Scientist: The target is a response regulator receiver protein from Sphingobacterium, and the binder is a nanobody. Each chain is numbered sequentially.

Target sequence: MKKIFLADDNDGILDMLRIVLEGEGFEVIVPEYPEDILNWPGELPNLIVLDVWMSGADGRNICKQLKSTQQTKGIPILLMSANNDIEQMAKEAGADECIAKPFEISDFLEKCAMLLA
Starting nanobody, the first template: QVQLVESGGGSVQAGGSLRLSCAASGVTDSIYFMGWFRQAPGKQREFVAAIIIASDKTYYADSVKGRFTITRDNAKNTMYLQMDSLKPEDTAVYYCNAIEERPRDDFFAYWGQGTQVTVSS

In silico complex, binder last:
């Protein structure tokens, strides 16, 4: 079963995405803090999904740190943001893909499947 | 704005059935996802069932699969949860949830006030 780390401090979107991903057969990890992925104590996820703007955290900075760390640089990262420049932000952060909010669930699932392939 | 009103809760003996309704009113044309969650005293809120409005794809928590059915009536902007083979562990306040998609904004969540379901052994 593929593991997906999911961080977003919008409870509504977090619940929706977790429900959909679990329904599609993924194990979803929702951390207490987004930064927990930087020092994860267990088996690393197969995909990391991060919102850019989170209270107390910036998904771009987390993404940069993960991509600069030997143990995590190979894990695909999908960034989410309502910002018009998400594609440029994702490129600068080293993310593997991005998705602009709001998005269709089918587009989100397609990007996750591509990254896990 | 969207307003959600739950109804259909009540008391029933184990093995019985209830049907919950969630009526959505206001500007509902951007509702993307609707769902049911529940919370028992002293426990965290947990997911029960959901439907994606665009596709009518449904999702269920493992604990309710095969017993609960979520449906929607587009004409009435109403979502239903048919709960069969009820167990004492289904006792909780049941909340309707809706996620609105807004242009140039994030998703927004709406919650109803909840309806009590009590299942006696």

Everything here is computed, structures and outcomes alike: a model scores each interface, and no binding is measured. The first candidate carries three replacements in the binder: Lys57 to Tyr in CDR2, and Glu101 to Ile and Asp105 to Glu in CDR3. How does it fare?

Colleague: It scores below the template, which stays as it is. In the template, Glu101 packs against the target's Pro102 but sits near the target's Glu104, a like charge. Lys57 only grazes the target's Glu24, and Asp105 lightly touches Lys101 and Pro102. The model finds no confident placement for the candidate, so the contacts don't show which replacement hurts.

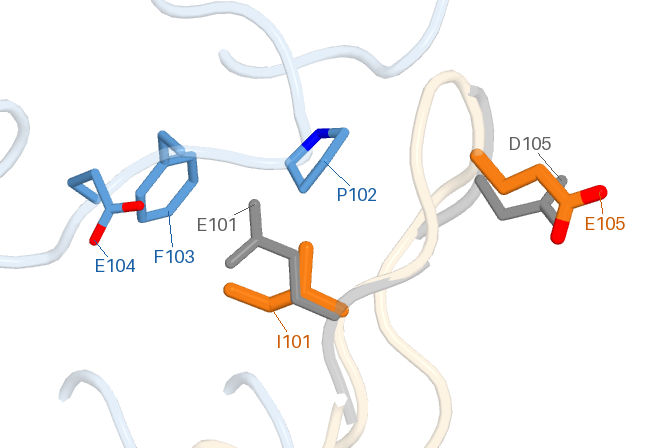
Close-up of Glu101 to Ile and Asp105 to Glu, with old side chains in gray, new ones in orange and the target's Pro102, Phe103 and Glu104 in blue. Dashes in these pictures mark polar contacts in a single prediction; the text goes by what most predictions agree on, which may be fewer bonds.

Scientist: Next, a single replacement in the binder's CDR1: Phe33 to Ile. Does a different greasy side chain serve?

Colleague: No, the modelled interface deteriorates sharply, and the template is kept. Phe33 packs on the target's Met16, and with Ile33 the predicted pose is no longer reliable. Isoleucine is still hydrophobic, so the likely loss is the broad aromatic ring.

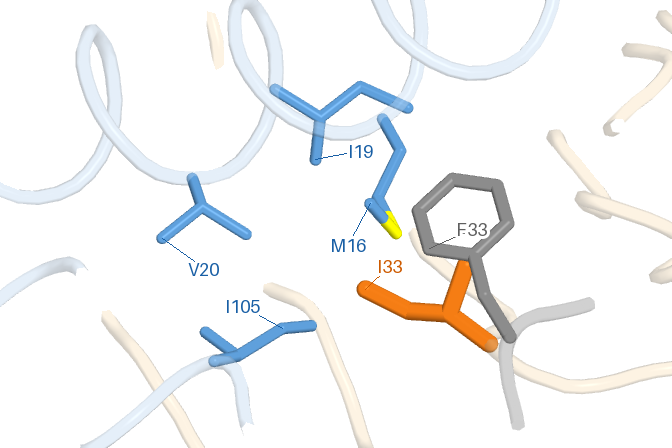
Close-up of Phe33 to Ile beside the target's Met16, Ile19, Val20 and Ile105.

Scientist: What about Ala50 to Met and Tyr59 to Leu, both in CDR2, together with Glu101 to Ile in CDR3?

Colleague: That trio is predicted to destabilize the complex strongly, so the template remains. Tyr59 packs on the target's Ile19, Val20 and Gly23 and hydrogen-bonds to Glu24, while Ala50 barely meets Ile19. The model can't place the candidate with confidence. Leucine cannot make a side-chain hydrogen bond, which may contribute, but the three replacements can't be separated.

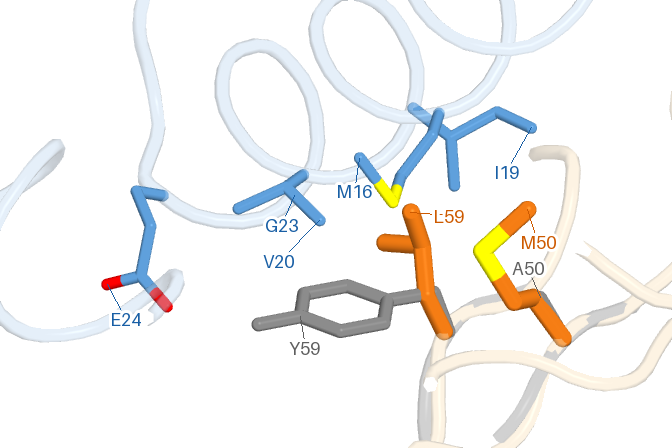
Close-up of Tyr59 to Leu and Ala50 to Met, laid onto the earlier design's pose, with the target's Met16, Ile19, Val20, Gly23 and Glu24.

Scientist: Now one change in CDR3, Phe107 to Leu.

Colleague: This candidate scores below the template, and nothing is carried forward. Phe107 packs on four target residues, Ile13, Met16, Pro102 and Phe103, and its backbone hydrogen-bonds to the target's Asn10. No trustworthy pose comes back for Leu107. Leucine is smaller and lacks the ring, so it probably fills this greasy pocket less well.

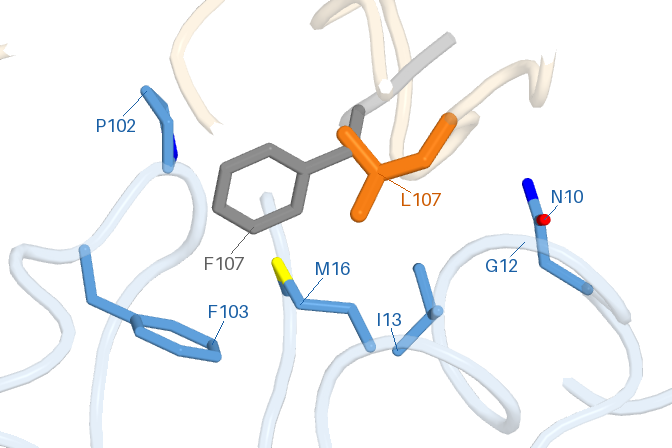
Close-up of Phe107 to Leu with the target's Asn10, Gly12, Ile13, Met16, Pro102 and Phe103.

Scientist: Back to CDR1. Would Phe33 to Leu be any different from isoleucine?

Colleague: It also loses to the template, though by a smaller margin than isoleucine does. The contact at stake is the same, the packing of Phe33 on the target's Met16, and again the model is unsure where the binder sits. Both aliphatic versions fail to replace the ring, which suggests that aromaticity matters here. The contacts don't explain why leucine is the milder loss.

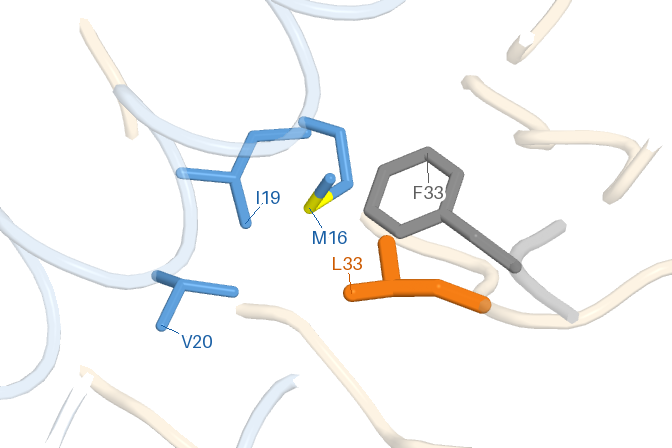
Close-up of Phe33 to Leu with the target's Met16, Ile19 and Val20.

Scientist: The next candidate changes a charged residue in CDR3, Asp106 to Thr.

Colleague: The modelled interface deteriorates by a wide margin, and the template stands. Asp106 forms a salt bridge with the target's Lys101, packs on it too, and hydrogen-bonds to Asn10, all despite a like charge nearby in the target's Asp8. Thr106 gives no dependable pose. Threonine is neutral, so losing the attraction to Lys101 is the likeliest cost.

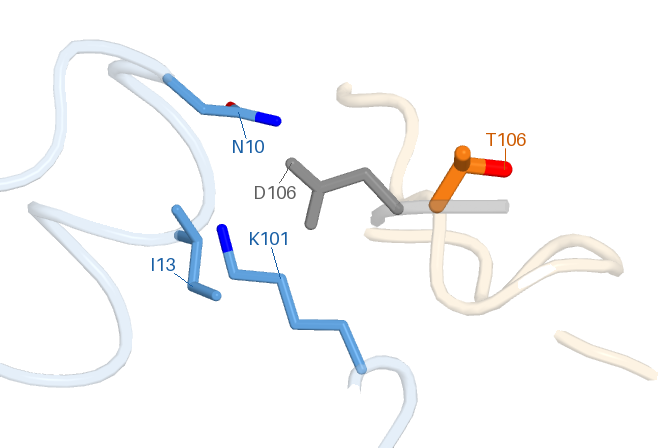
Close-up of Asp106 to Thr, laid onto the earlier design's pose, with the target's Asn10, Ile13 and Lys101.

Scientist: Three at once, then: Tyr32 to Ile and Phe33 to Ser in CDR1, with Tyr59 to Leu in CDR2.

Colleague: Together they are predicted to destabilize the complex, so none is kept. Tyr32 packs on the target's Met16, Glu104 and Ile105, and its side chain hydrogen-bonds to the backbone of Phe103 and Ile105. Phe33 and Tyr59 have the contacts already described. With all three aromatic side chains gone, the model has no clear pose to offer. Lost ring packing probably matters, but the blame can't be divided.

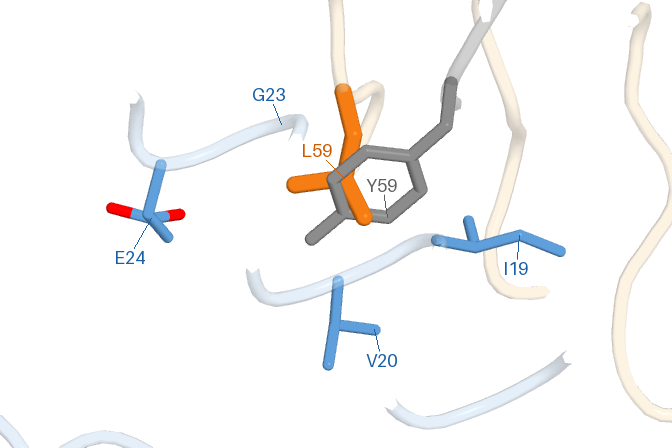
Close-up of Tyr59 to Leu with the target's Ile19, Val20, Gly23 and Glu24.

Scientist: Another trio: Phe33 to Trp in CDR1, plus Asp105 to Thr and Ala109 to Ser in CDR3.

Colleague: This one scores far above the template and becomes the new template, with Trp33, Thr105 and Ser109 carried forward. Phe33 reached only the target's Met16; Trp33 packs on Met16, Ile19 and Val20. Thr105 adds a light touch on Ala82, and Ser109 one on Asn10. There are losses too: Tyr32 gives up its bond to the Phe103 backbone, and Tyr59 its packing on Gly23 and its hydrogen bond to Glu24. The larger ring of tryptophan may well drive the gain, but no candidate tests it alone.

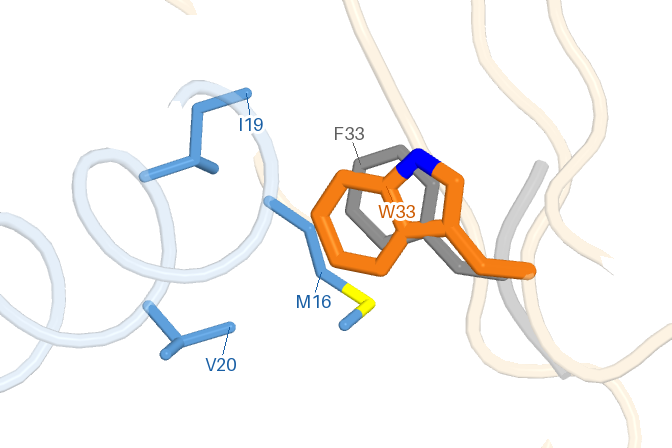
Close-up of Phe33 to Trp with the target's Met16, Ile19 and Val20.

Scientist: On that new template, the replacements are Tyr32 to Ile, Tyr59 to Trp and Ser109 to Asn.

Colleague: The candidate falls far below the template, which is unchanged. Tyr32 now hydrogen-bonds to the target's Glu104 and to the backbone of Ile105, besides packing on Met16, Glu104 and Ile105. Tyr59 packs on Ile19 and Val20, and Ser109 only brushes Asn10 and Gly12. No firm pose emerges. Isoleucine cannot supply the hydrogen bonds of Tyr32, a plausible part of the loss, but the three changes remain entangled.

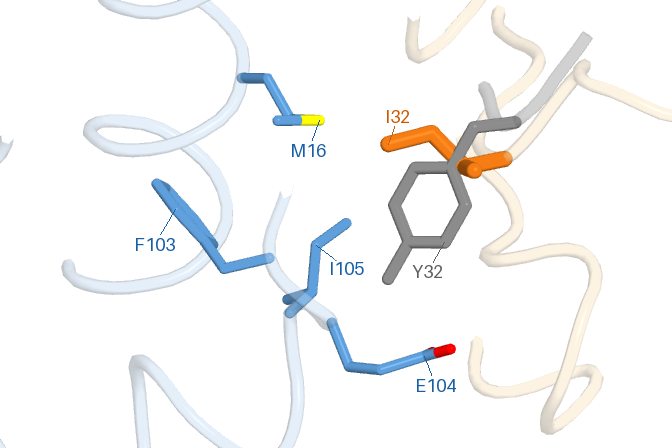
Close-up of Tyr32 to Ile with the target's Met16, Phe103, Glu104 and Ile105.

Scientist: Then Tyr59 to Ser in CDR2, by itself.

Colleague: On its own, this replacement is predicted to destabilize the complex severely, and Tyr59 stays. It packs on the target's Ile19 and Val20, and the model cannot settle on a pose without it. Serine is small and polar, so it likely leaves those two greasy residues poorly covered.

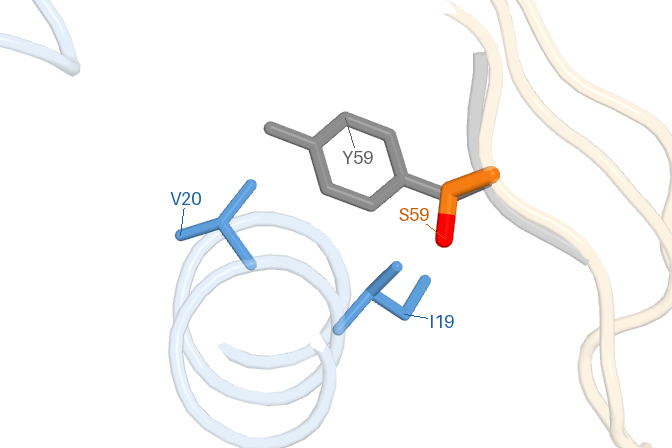
Close-up of Tyr59 to Ser, laid onto the earlier design's pose, with the target's Ile19 and Val20.

Scientist: What happens with Tyr32 to Asp in CDR1, Tyr59 to Thr in CDR2 and Arg104 to Trp in CDR3?

Colleague: The modelled interface becomes much worse, and the template holds. Tyr32 and Tyr59 lose the roles just described, while Arg104 had only a faint contact with the target's Pro102. The candidate's pose is too uncertain to read. Asp32 would bring a negative charge towards the target's Glu104, a probable handicap, though the others may share the blame.

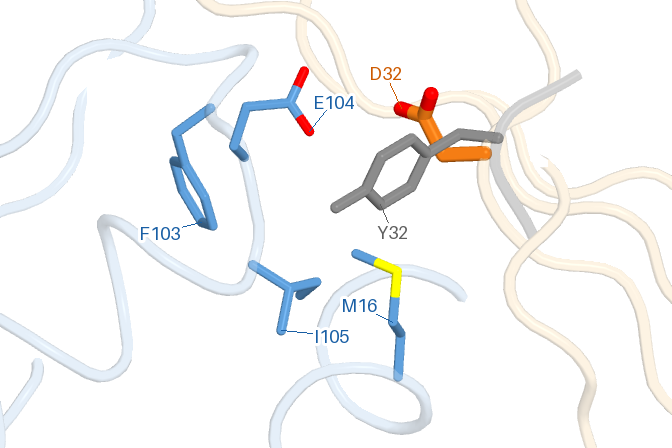
Close-up of Tyr32 to Asp, laid onto the earlier design's pose, with the target's Met16, Phe103, Glu104 and Ile105.

Scientist: Here is a run of tyrosines in CDR3: Pro103, Arg104 and Thr105, each to Tyr.

Colleague: It scores far below the template, so the loop keeps its sequence. All three residues touch the target only lightly: Pro103 and Arg104 at Pro102, Thr105 at Ala82, Lys101 and Pro102. The model gives no convincing pose for the tyrosines. Three bulky rings in a row may simply not fit, but which one does the harm is unknown.

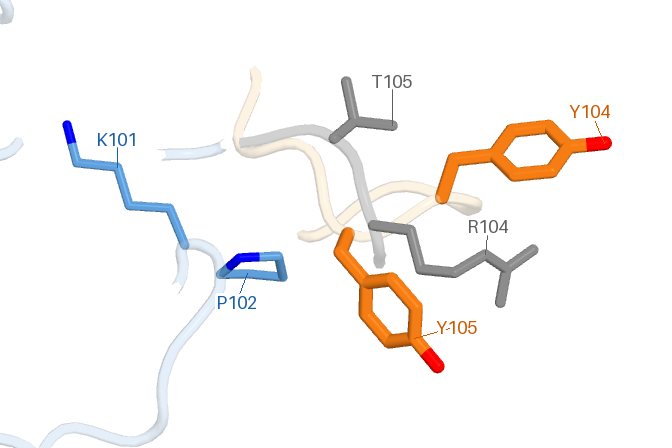
Close-up of Thr105 to Tyr and Arg104 to Tyr with the target's Lys101 and Pro102.

Scientist: Tyr32 to Phe is a subtler test, since it removes only the hydroxyl group.

Colleague: Even so, the candidate ranks below the template, and Tyr32 is retained. This time the pose is clear. Phe32 still packs on the target's Met16 and Ile105, but the packing on Glu104 is gone, as are the hydrogen bonds to Glu104 and to the Ile105 backbone. The ring alone doesn't seem to be enough; the polar hydroxyl appears to earn its place.

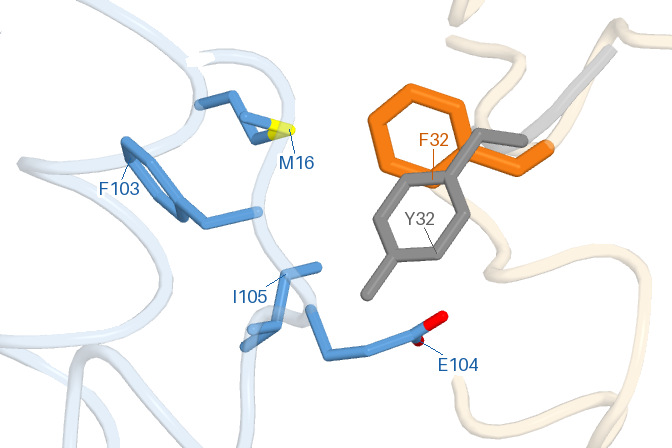
Close-up of Tyr32 to Phe with the target's Met16, Phe103, Glu104 and Ile105.

Scientist: And Glu101 to Met in CDR3, as a single replacement?

Colleague: The modelled interface improves, and Met101 joins the template. Glu101 packed on the target's Pro102 with its charge close to Glu104. Met101 keeps Pro102 and packs on Glu104 as well. Removing the repulsion between two acids is the likely benefit.

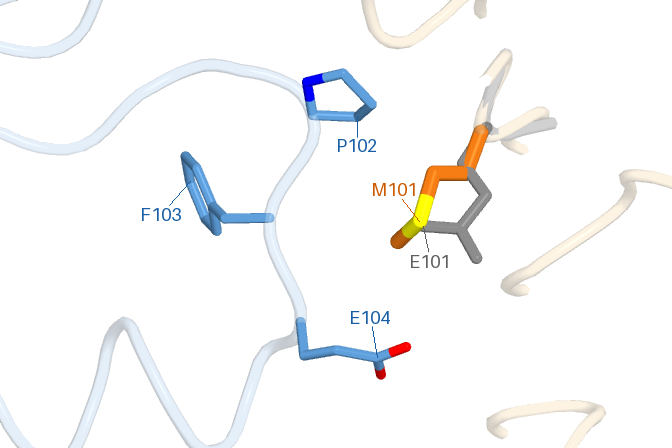
Close-up of Glu101 to Met with the target's Pro102, Phe103 and Glu104.

Scientist: With Met101 in place, Lys57 to Arg in CDR2 is the next replacement.

Colleague: It scores level with the template, so Lys57 stays. Lysine barely reaches the target's Glu24, whereas Arg57 forms a salt bridge with it. The contacts don't explain why that brings no predicted gain.

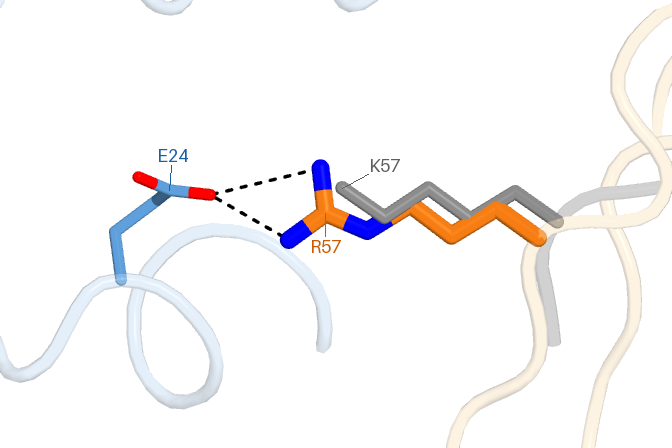
Close-up of Lys57 to Arg with the target's Glu24.

Scientist: Finally, Tyr32 to Phe, Tyr59 to Trp and, in CDR3, Ile99 to Pro.

Colleague: This combination is predicted to destabilize the complex strongly, and the template survives. Ile99 packs on the target's Gly12, Ile13 and Met16; Tyr32 and Tyr59 hold the contacts they had before. The candidate has no confident pose. Phe32 is already unfavorable alone, so it probably contributes, but the shares of Trp59 and Pro99 are unknown.

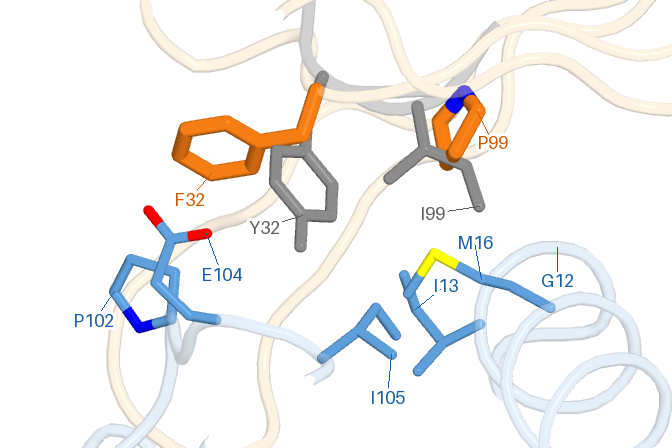
Close-up of Tyr32 to Phe and Ile99 to Pro, laid onto the earlier design's pose, with the target's Gly12, Ile13, Met16, Pro102, Glu104 and Ile105.

Scientist: Which design comes out best overall?

Colleague: The template with Trp33, Met101, Thr105 and Ser109, which scores far above the starting nanobody.

Best design: QVQLVESGGGSVQAGGSLRLSCAASGVTDSIYWMGWFRQAPGKQREFVAAIIIASDKTYYADSVKGRFTITRDNAKNTMYLQMDSLKPEDTAVYYCNAIEMRPRTDFFSYWGQGTQVTVSS

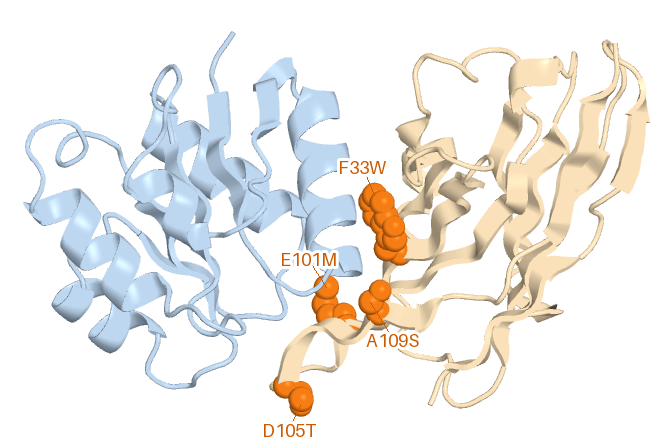
The whole final complex, with the target in pale blue, the binder in pale orange and the side chains that differ from the start as orange spheres.

Scientist: So what does this target want from a binder?

Colleague: The predictions favor aromatic side chains over its greasy surface. Position 33 wants a ring: leucine and isoleucine each lose alone, and tryptophan arrives with the largest gain, though in company. Position 107 favors phenylalanine over leucine, against Ile13, Met16, Pro102 and Phe103. Position 59 favors tyrosine over Ile19 and Val20; serine fails alone, while leucine, threonine and tryptophan fail only in combinations.

Scientist: And where does polarity count?

Colleague: At position 32, tyrosine's ring and hydroxyl both seem useful, beside Met16, Glu104 and Ile105. At 106, aspartate suits the neighborhood of Lys101, at least in the starting design, where threonine is much worse. At 101, near Glu104, uncharged methionine beats glutamate; isoleucine there was tried only in losing combinations, so it remains unjudged. Ile99 packs well on Gly12, Ile13 and Met16, but its one replacement, proline, came with others.

Scientist: What should be avoided?

Colleague: Small or aliphatic stand-ins for the key aromatics, and an acid facing Glu104. Crowding positions 103 to 105 with tyrosines also looks unwise as a set. A new salt bridge to Glu24 from position 57 isn't expected to help by itself.